# A minibinder for a cupin domain-containing protein

The target is a cupin domain-containing protein from Actinomycetota.

Target sequence: MHHLNVAACEFEYDDSDPAGYRCGVVRAGALLAAKETAIKLYEIPPGESLCPYHYEYAEEWLFVIEGEVAVRTPDGEQGVRSGALVCFSAGPDGAHKLTNRSAQPSRVILFSSSREPAIAVYPDSDKIGVWPGDDRDSVMLRRSDGDVPYYDGEV

Starting binder sequence: GIDPEFAVELAENQIRSKYNDRGRRQYISEREFRRQVAAVLAFIVLEMQARGLPVDPGALEAARRIAAGLTPAERKVARRIGRNILAVLLSA

Predicted structure:
Amino acid sequence: MHHLNVAACEFEYDDSDPAGYRCGVVRAGALLAAKETAIKLYEIPPGESLCPYHYEYAEEWLFVIEGEVAVRTPDGEQGVRSGALVCFSAGPDGAHKLTNRSAQPSRVILFSSSREPAIAVYPDSDKIGVWPGDDRDSVMLRRSDGDVPYYDGEV
Amino acid sequence: GIDPEFAVELAENQIRSKYNDRGRRQYISEREFRRQVAAVLAFIVLEMQARGLPVDPGALEAARRIAAGLTPAERKVARRIGRNILAVLLSA
């Protein structure tokens, strides 16, 4: 039986991440050869956010390993601490953004199903991402660029 | 010992997952995918040697050649991923 100690992980940082979104990652599901679920550990430094405000059409779970994180949802922002477990529902009511407003690093687990087709909506920036399962058809679109009529461009 | 086929599977899993960090689902070509997997495998071998674990001399020579062809940033990523994989491979 292979295992990972989440309390003693080495987090990877990507220098290309923009300021405000610079977090560390451990790709735990991939390390343990998970097939049906996506599990990642994140380290969120003080002042950083994990992802832009978004929702998906799959449930996503948050567990706080260490520290605290401010969780923005449609109901407002609420702080949660080590030991907290949160489920973000599929659809708009599950919209969330995680930000570390404390002075210490926070460490969290995020997990969901590992399935495509997948959709994410980013209300703050008016974007929608669609990942059908074939990279040729994957797209990130600005929603304000158009609700194109069904027969537009057809012959 | 360490199962080489499983080490390859975990390296491939890590690179696929990296291009989906935070749900961003970024594109990577097959050629670039293979190149990054090879870099991770090289750093698993180098980390095994650093810990005094048995390493095939031919594999070590190949790993050193691959590592020498990487930028410092590429080495940093491959080493981090390789260390995490090796920790899991040794956890059984």

Nothing here is measured in a laboratory: all structures and effects on binding are computed predictions.

## Binder helix 4 and contacts around target Arg27

Q: Do glycine in place of binder Ile81 and lysine in place of Leu89 hold the target more firmly than the starting design does?

A: No, the predicted hold is about as firm. Both original helix 4 residues only graze the target. Gly81 has no lasting contact, while Lys89 hydrogen-bonds through its backbone to target His3. Losses elsewhere, including binder Glu9's salt bridge to target Lys35, may offset that gain. The starting design remains the parent sequence.

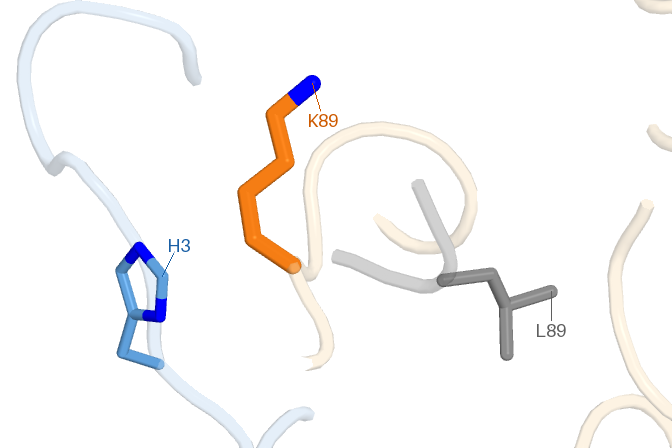
Lysine in place of binder Leu89 near target His3, with the old side chain gray (overlaid on the new pose), the new one orange and the target blue. Only one of the repeated predictions is pictured each time, with dashes for its possible hydrogen bonds; a bond that most other predictions lack is treated as absent in the text.

Q: Are tyrosine in place of binder Ser17, asparagine in place of Arg22 and isoleucine in place of Asn84 deleterious to binding?

A: Yes, they are predicted to be severely deleterious. In the parent sequence, Ser17 hydrogen-bonds to target Lys40, loop residue Arg22 pairs with target Asp17, and Asn84 hydrogen-bonds to target Glu10's backbone. Losing these polar partners may matter, but the variant cannot be placed reliably, so its contacts are unknown.

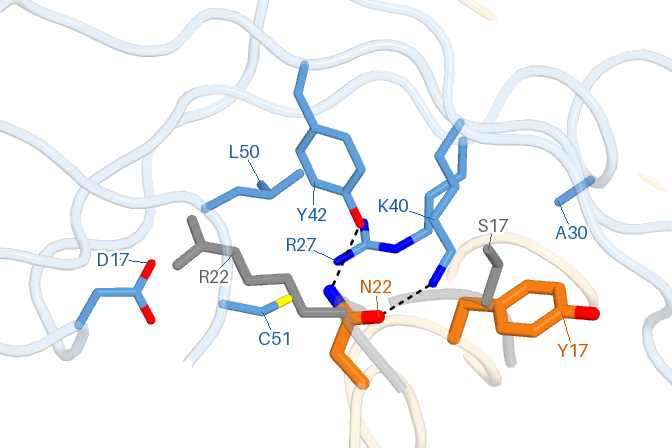
Asparagine in place of binder Arg22 and tyrosine in place of Ser17, near target Asp17, Arg27, Lys40 and Tyr42.

Q: With glutamate in place of binder Arg31 and valine in place of Ile81, would binding suffer?

A: No, predicted binding improves, and this variant becomes the parent sequence. Position 31, in helix 2, has no lasting contact either way, and Val81 still only brushes target Glu12. The benefit may be indirect, since binder Lys18 gains a salt bridge to that glutamate. Neither mutation can be credited alone.

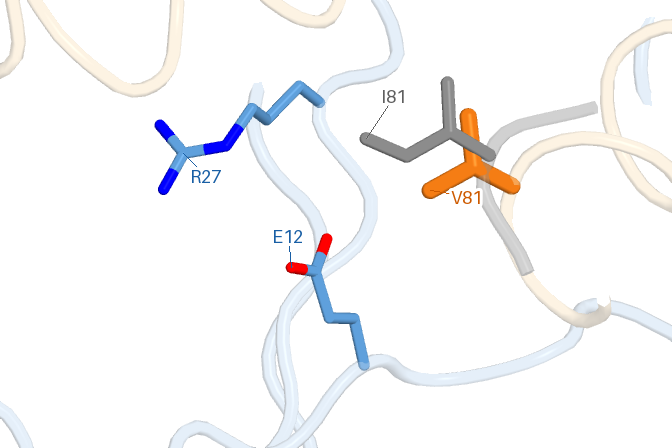
Valine in place of binder Ile81, near target Glu12 and Arg27.

Q: Is the effect on affinity of arginine in place of binder Lys76 positive, negative or null?

A: About null, as computed. Neither side chain at this helix 4 position engages the target steadily, and the mutation is not kept.

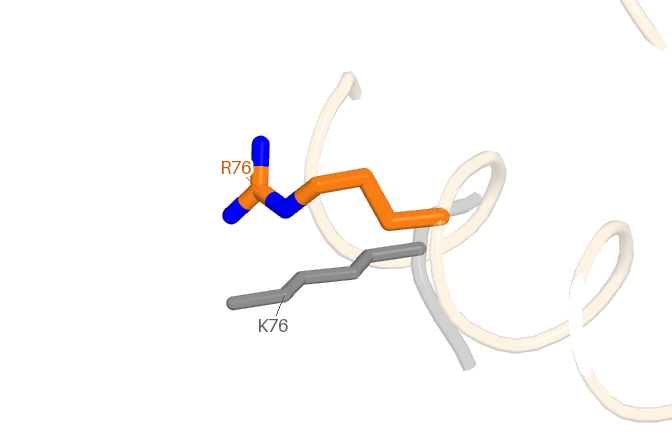
Arginine in place of binder Lys76, with no target residue close enough to draw.

## Binder position 18, the chain ends and outlying sites

Q: Do leucine in place of binder Lys18 and arginine in place of Ala92 tighten the hold on the target?

A: No, the modelled hold is far weaker. Leu18, in helix 1, cannot form lysine's salt bridge to target Glu12 and only grazes target Arg27. Terminal Arg92 rests against target His2 as alanine does, so the lost charge pair is the likelier cause.

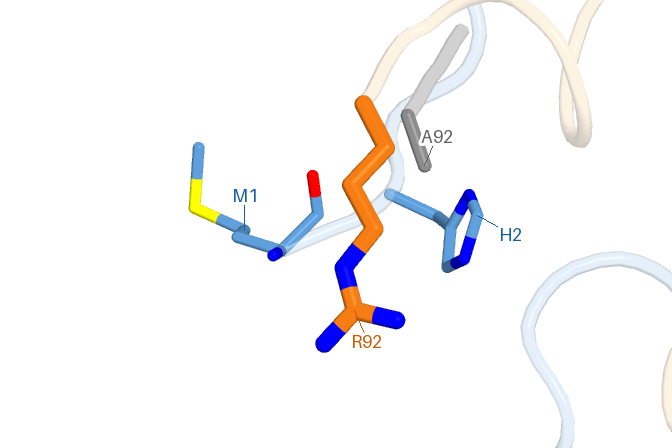
Arginine in place of binder Ala92, near target Met1 and His2.

Q: Are valine in place of binder Ile2 and arginine in place of Lys76 harmful to binding?

A: No, the pair is predicted to be roughly neutral. Neither position keeps a target contact before or after, and the parent sequence stands.

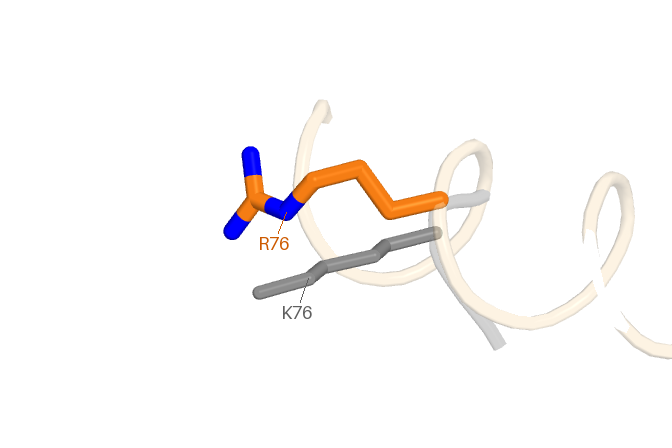
Arginine in place of binder Lys76, with no target residue within drawing range.

Q: Would binding suffer with methionine in place of binder Leu10, arginine in place of Lys18 and proline in place of Ser91?

A: Yes, predicted binding suffers greatly. Met10 meets target Leu31 more fully than leucine, and Arg18 preserves the bridge to target Glu12. Pro91, however, loses serine's hydrogen bond to target His3's backbone and may distort the end of helix 4. Binder Asn13 also loses its hydrogen bond to target Ala30.

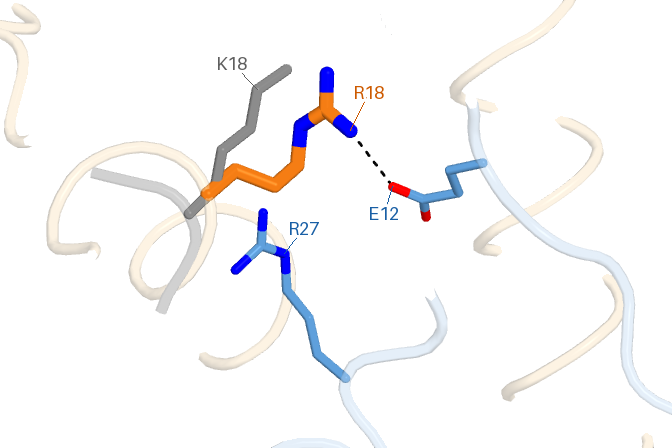
Arginine in place of binder Lys18, near target Glu12 and Arg27.

Q: Does arginine in place of binder Ala50 raise affinity, lower it or leave it alone?

A: Computed affinity is about unchanged. This helix 2 site has no lasting target contact with either residue, and alanine stays.

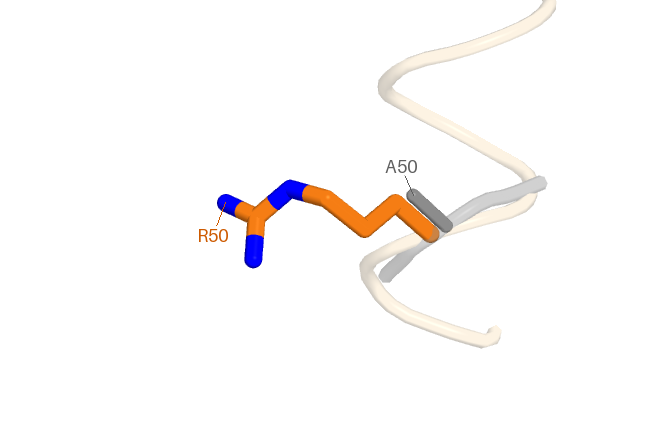
Arginine in place of binder Ala50, with no target residue near enough to show.

Q: Is the target bound more firmly with glutamine in place of binder Lys18 and histidine in place of Ser91?

A: No, far less firmly, by prediction. Uncharged Gln18 gives up the salt bridge to target Glu12. His91 still contacts target His3, but serine's bond to that residue's backbone gives way to one from the binder's backbone. Either mutation could be responsible.

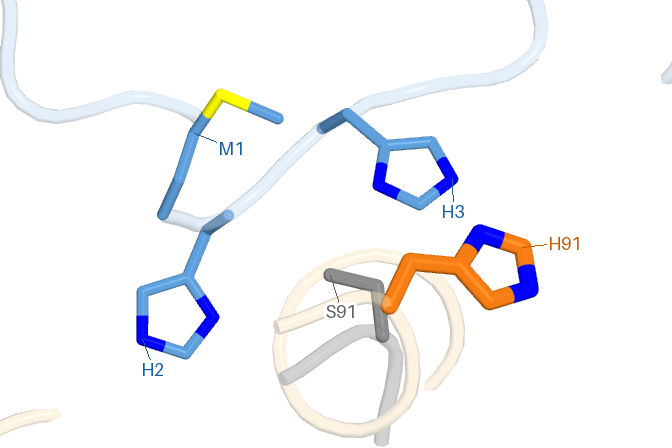
Histidine in place of binder Ser91, near target Met1, His2 and His3.

## The target's leucine patch and charged surface

Q: Are tyrosine in place of binder Asn84 and leucine in place of Val88 deleterious?

A: Yes, modelled binding weakens. Tyr84 retains asparagine's contacts with target Glu10 and Leu31. Leu88 trades valine's contacts with target Leu4 and Leu32 for Leu31, and binder Lys18 loses its salt bridge. The larger side chains may shift how helix 4 sits.

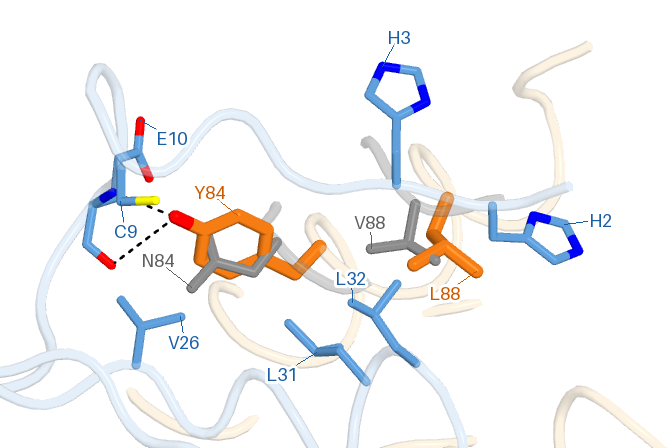
Tyrosine in place of binder Asn84 and leucine in place of Val88, near target His2, Glu10, Leu31 and Leu32.

Q: With tryptophan in place of binder Lys18 and glutamate in place of Asp21, would binding suffer?

A: Yes, it is expected to suffer. Trp18 lies against target Glu12 without pairing with its charge. Loop residue Asp21 bridges target Arg27 and Lys40, whereas the longer Glu21 pairs only with Arg27. Both losses plausibly contribute.

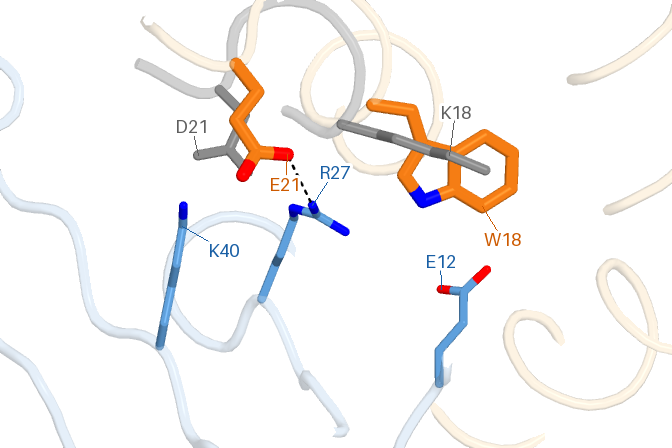
Glutamate in place of binder Asp21 and tryptophan in place of Lys18, near target Glu12, Arg27 and Lys40.

Q: Is the joint effect of arginine in place of binder Asn20, Gln26 and Lys76 positive, negative or null?

A: Positive for predicted affinity, and all three enter the parent sequence. Asn20 only brushes target Asp135, but Arg20 forms a salt bridge with it. From previously unengaged positions, Arg76 pairs with target Asp15 and Arg26 grazes target Asp14. Long, positive side chains seem to suit these acidic sites, although Arg76 alone is neutral in the earlier variant.

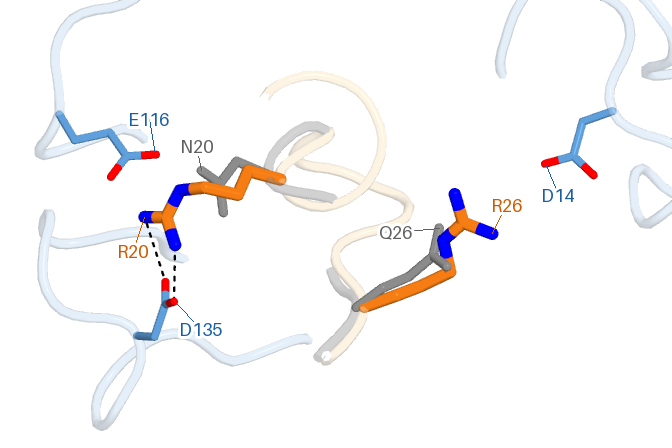
Arginine in place of binder Asn20 and Gln26, near target Asp14, Glu116 and Asp135.

Q: Does alanine in place of binder Val88 leave the target more firmly bound?

A: No, the computed hold is much weaker. Valine nestles against target His2, Leu4 and Leu32. Alanine loses that packing, instead touching target Leu31 and bonding through its backbone to His2. Binder Arg20's salt bridge also disappears. Together with the Leu88 variant, this suggests a site sized for valine.

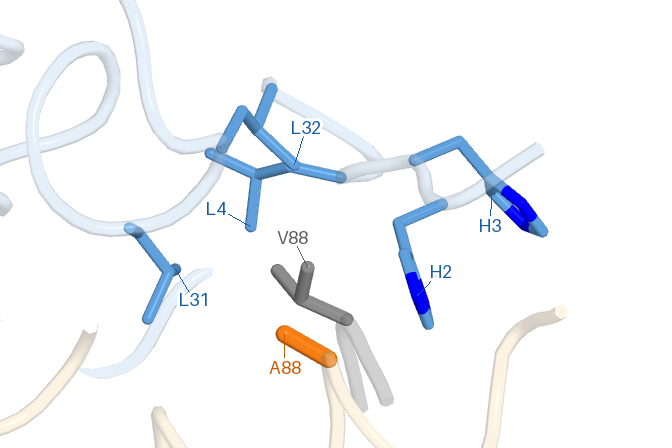
Alanine in place of binder Val88, near target His2, Leu4, Leu31 and Leu32.

Q: Is valine in place of binder Gln14 deleterious to binding?

A: No, it is predicted to be advantageous and joins the parent sequence. This helix 1 position gives up a hydrogen bond to target Arg27's backbone, but now sits against target Ala30 as well as Leu31. Binder Leu10 also settles onto that leucine. Better nonpolar packing probably outweighs the lost bond.

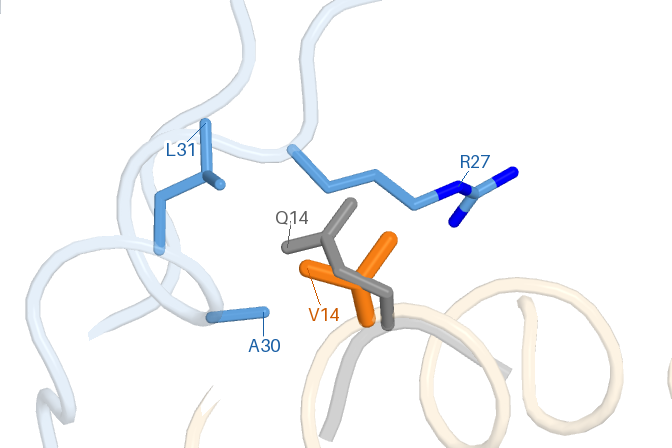
Valine in place of binder Gln14, near target Arg27, Ala30 and Leu31.

## The binder's C-terminus and the loop after helix 1

Q: Would binding suffer with arginine in place of binder Ala92 alone?

A: No, predicted binding holds about steady, and alanine stays. Both residues lean on target His2. Although the parent sequence now differs, this points to Leu18 as the liability in the earlier variant carrying both mutations.

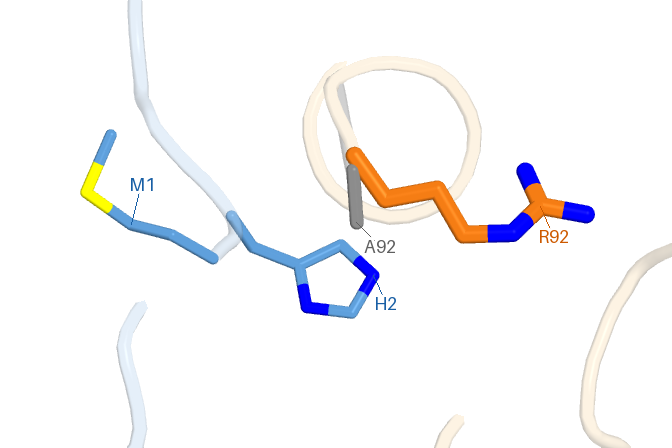
Arginine in place of binder Ala92, beside target Met1 and His2.

Q: Do glycine in place of binder Asp21, glutamine in place of Ser91 and glycine in place of Ala92 have a positive, negative or null effect?

A: Strongly negative, as modelled. Gly21 forfeits the salt bridges to target Arg27 and Lys40, and neighbouring binder Arg22 loses its bridge to target Glu116. Gln91 keeps serine's contacts with target His3 and adds hydrogen bonding, while Gly92 scarcely reaches target His2. The loop losses are a likely cause, though no variant isolates them.

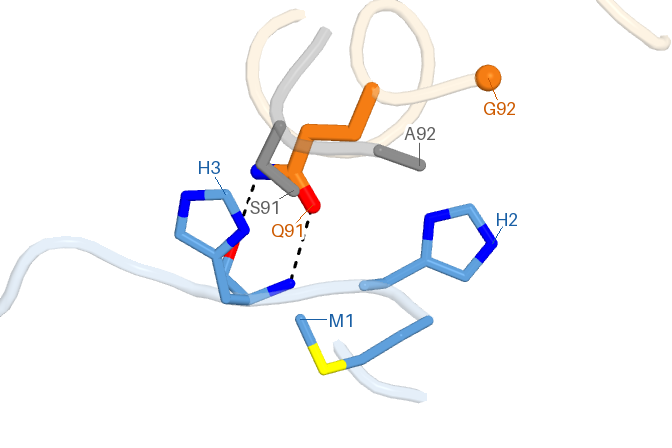
Glutamine in place of binder Ser91 and glycine in place of Ala92, near target Met1, His2 and His3.

## The whole interface

The best design is predicted to bind far better than the start. It carries valine in place of Gln14 and Ile81, glutamate in place of Arg31, and arginine in place of Asn20, Gln26 and Lys76.

Final binder sequence: GIDPEFAVELAENVIRSKYRDRGRRRYISEEEFRRQVAAVLAFIVLEMQARGLPVDPGALEAARRIAAGLTPAERRVARRVGRNILAVLLSA

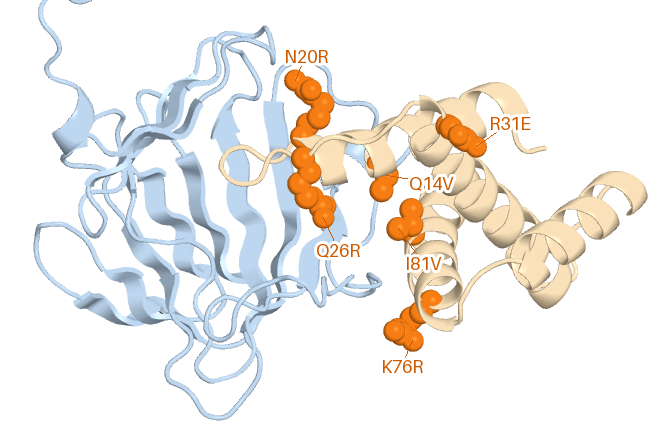
The final complex, with the target pale blue, the binder pale orange and side chains differing from the start as orange spheres.

The predictions favor compact nonpolar side chains on the target's leucine patch: binder Val14 against target Ala30 and Leu31, and binder Val88 against target Leu4 and Leu32. Around them, binder Asn13, Asn84 and Ser91 hydrogen-bond to the target's backbone.

They also favor matched charges: binder Lys18 with target Glu12, binder Arg20 with target Asp135, and the short, acidic binder Asp21 with target Arg27 and Lys40. Binder Arg22, Arg24 and Arg25 engage further acidic residues.

The predictions argue against shrinking binder Val88. On the less certain evidence of combined mutations, they also disfavor removing the charge at binder positions 18, 21 or 22, lengthening Asp21, enlarging positions 84 and 88 together, or replacing Ser91.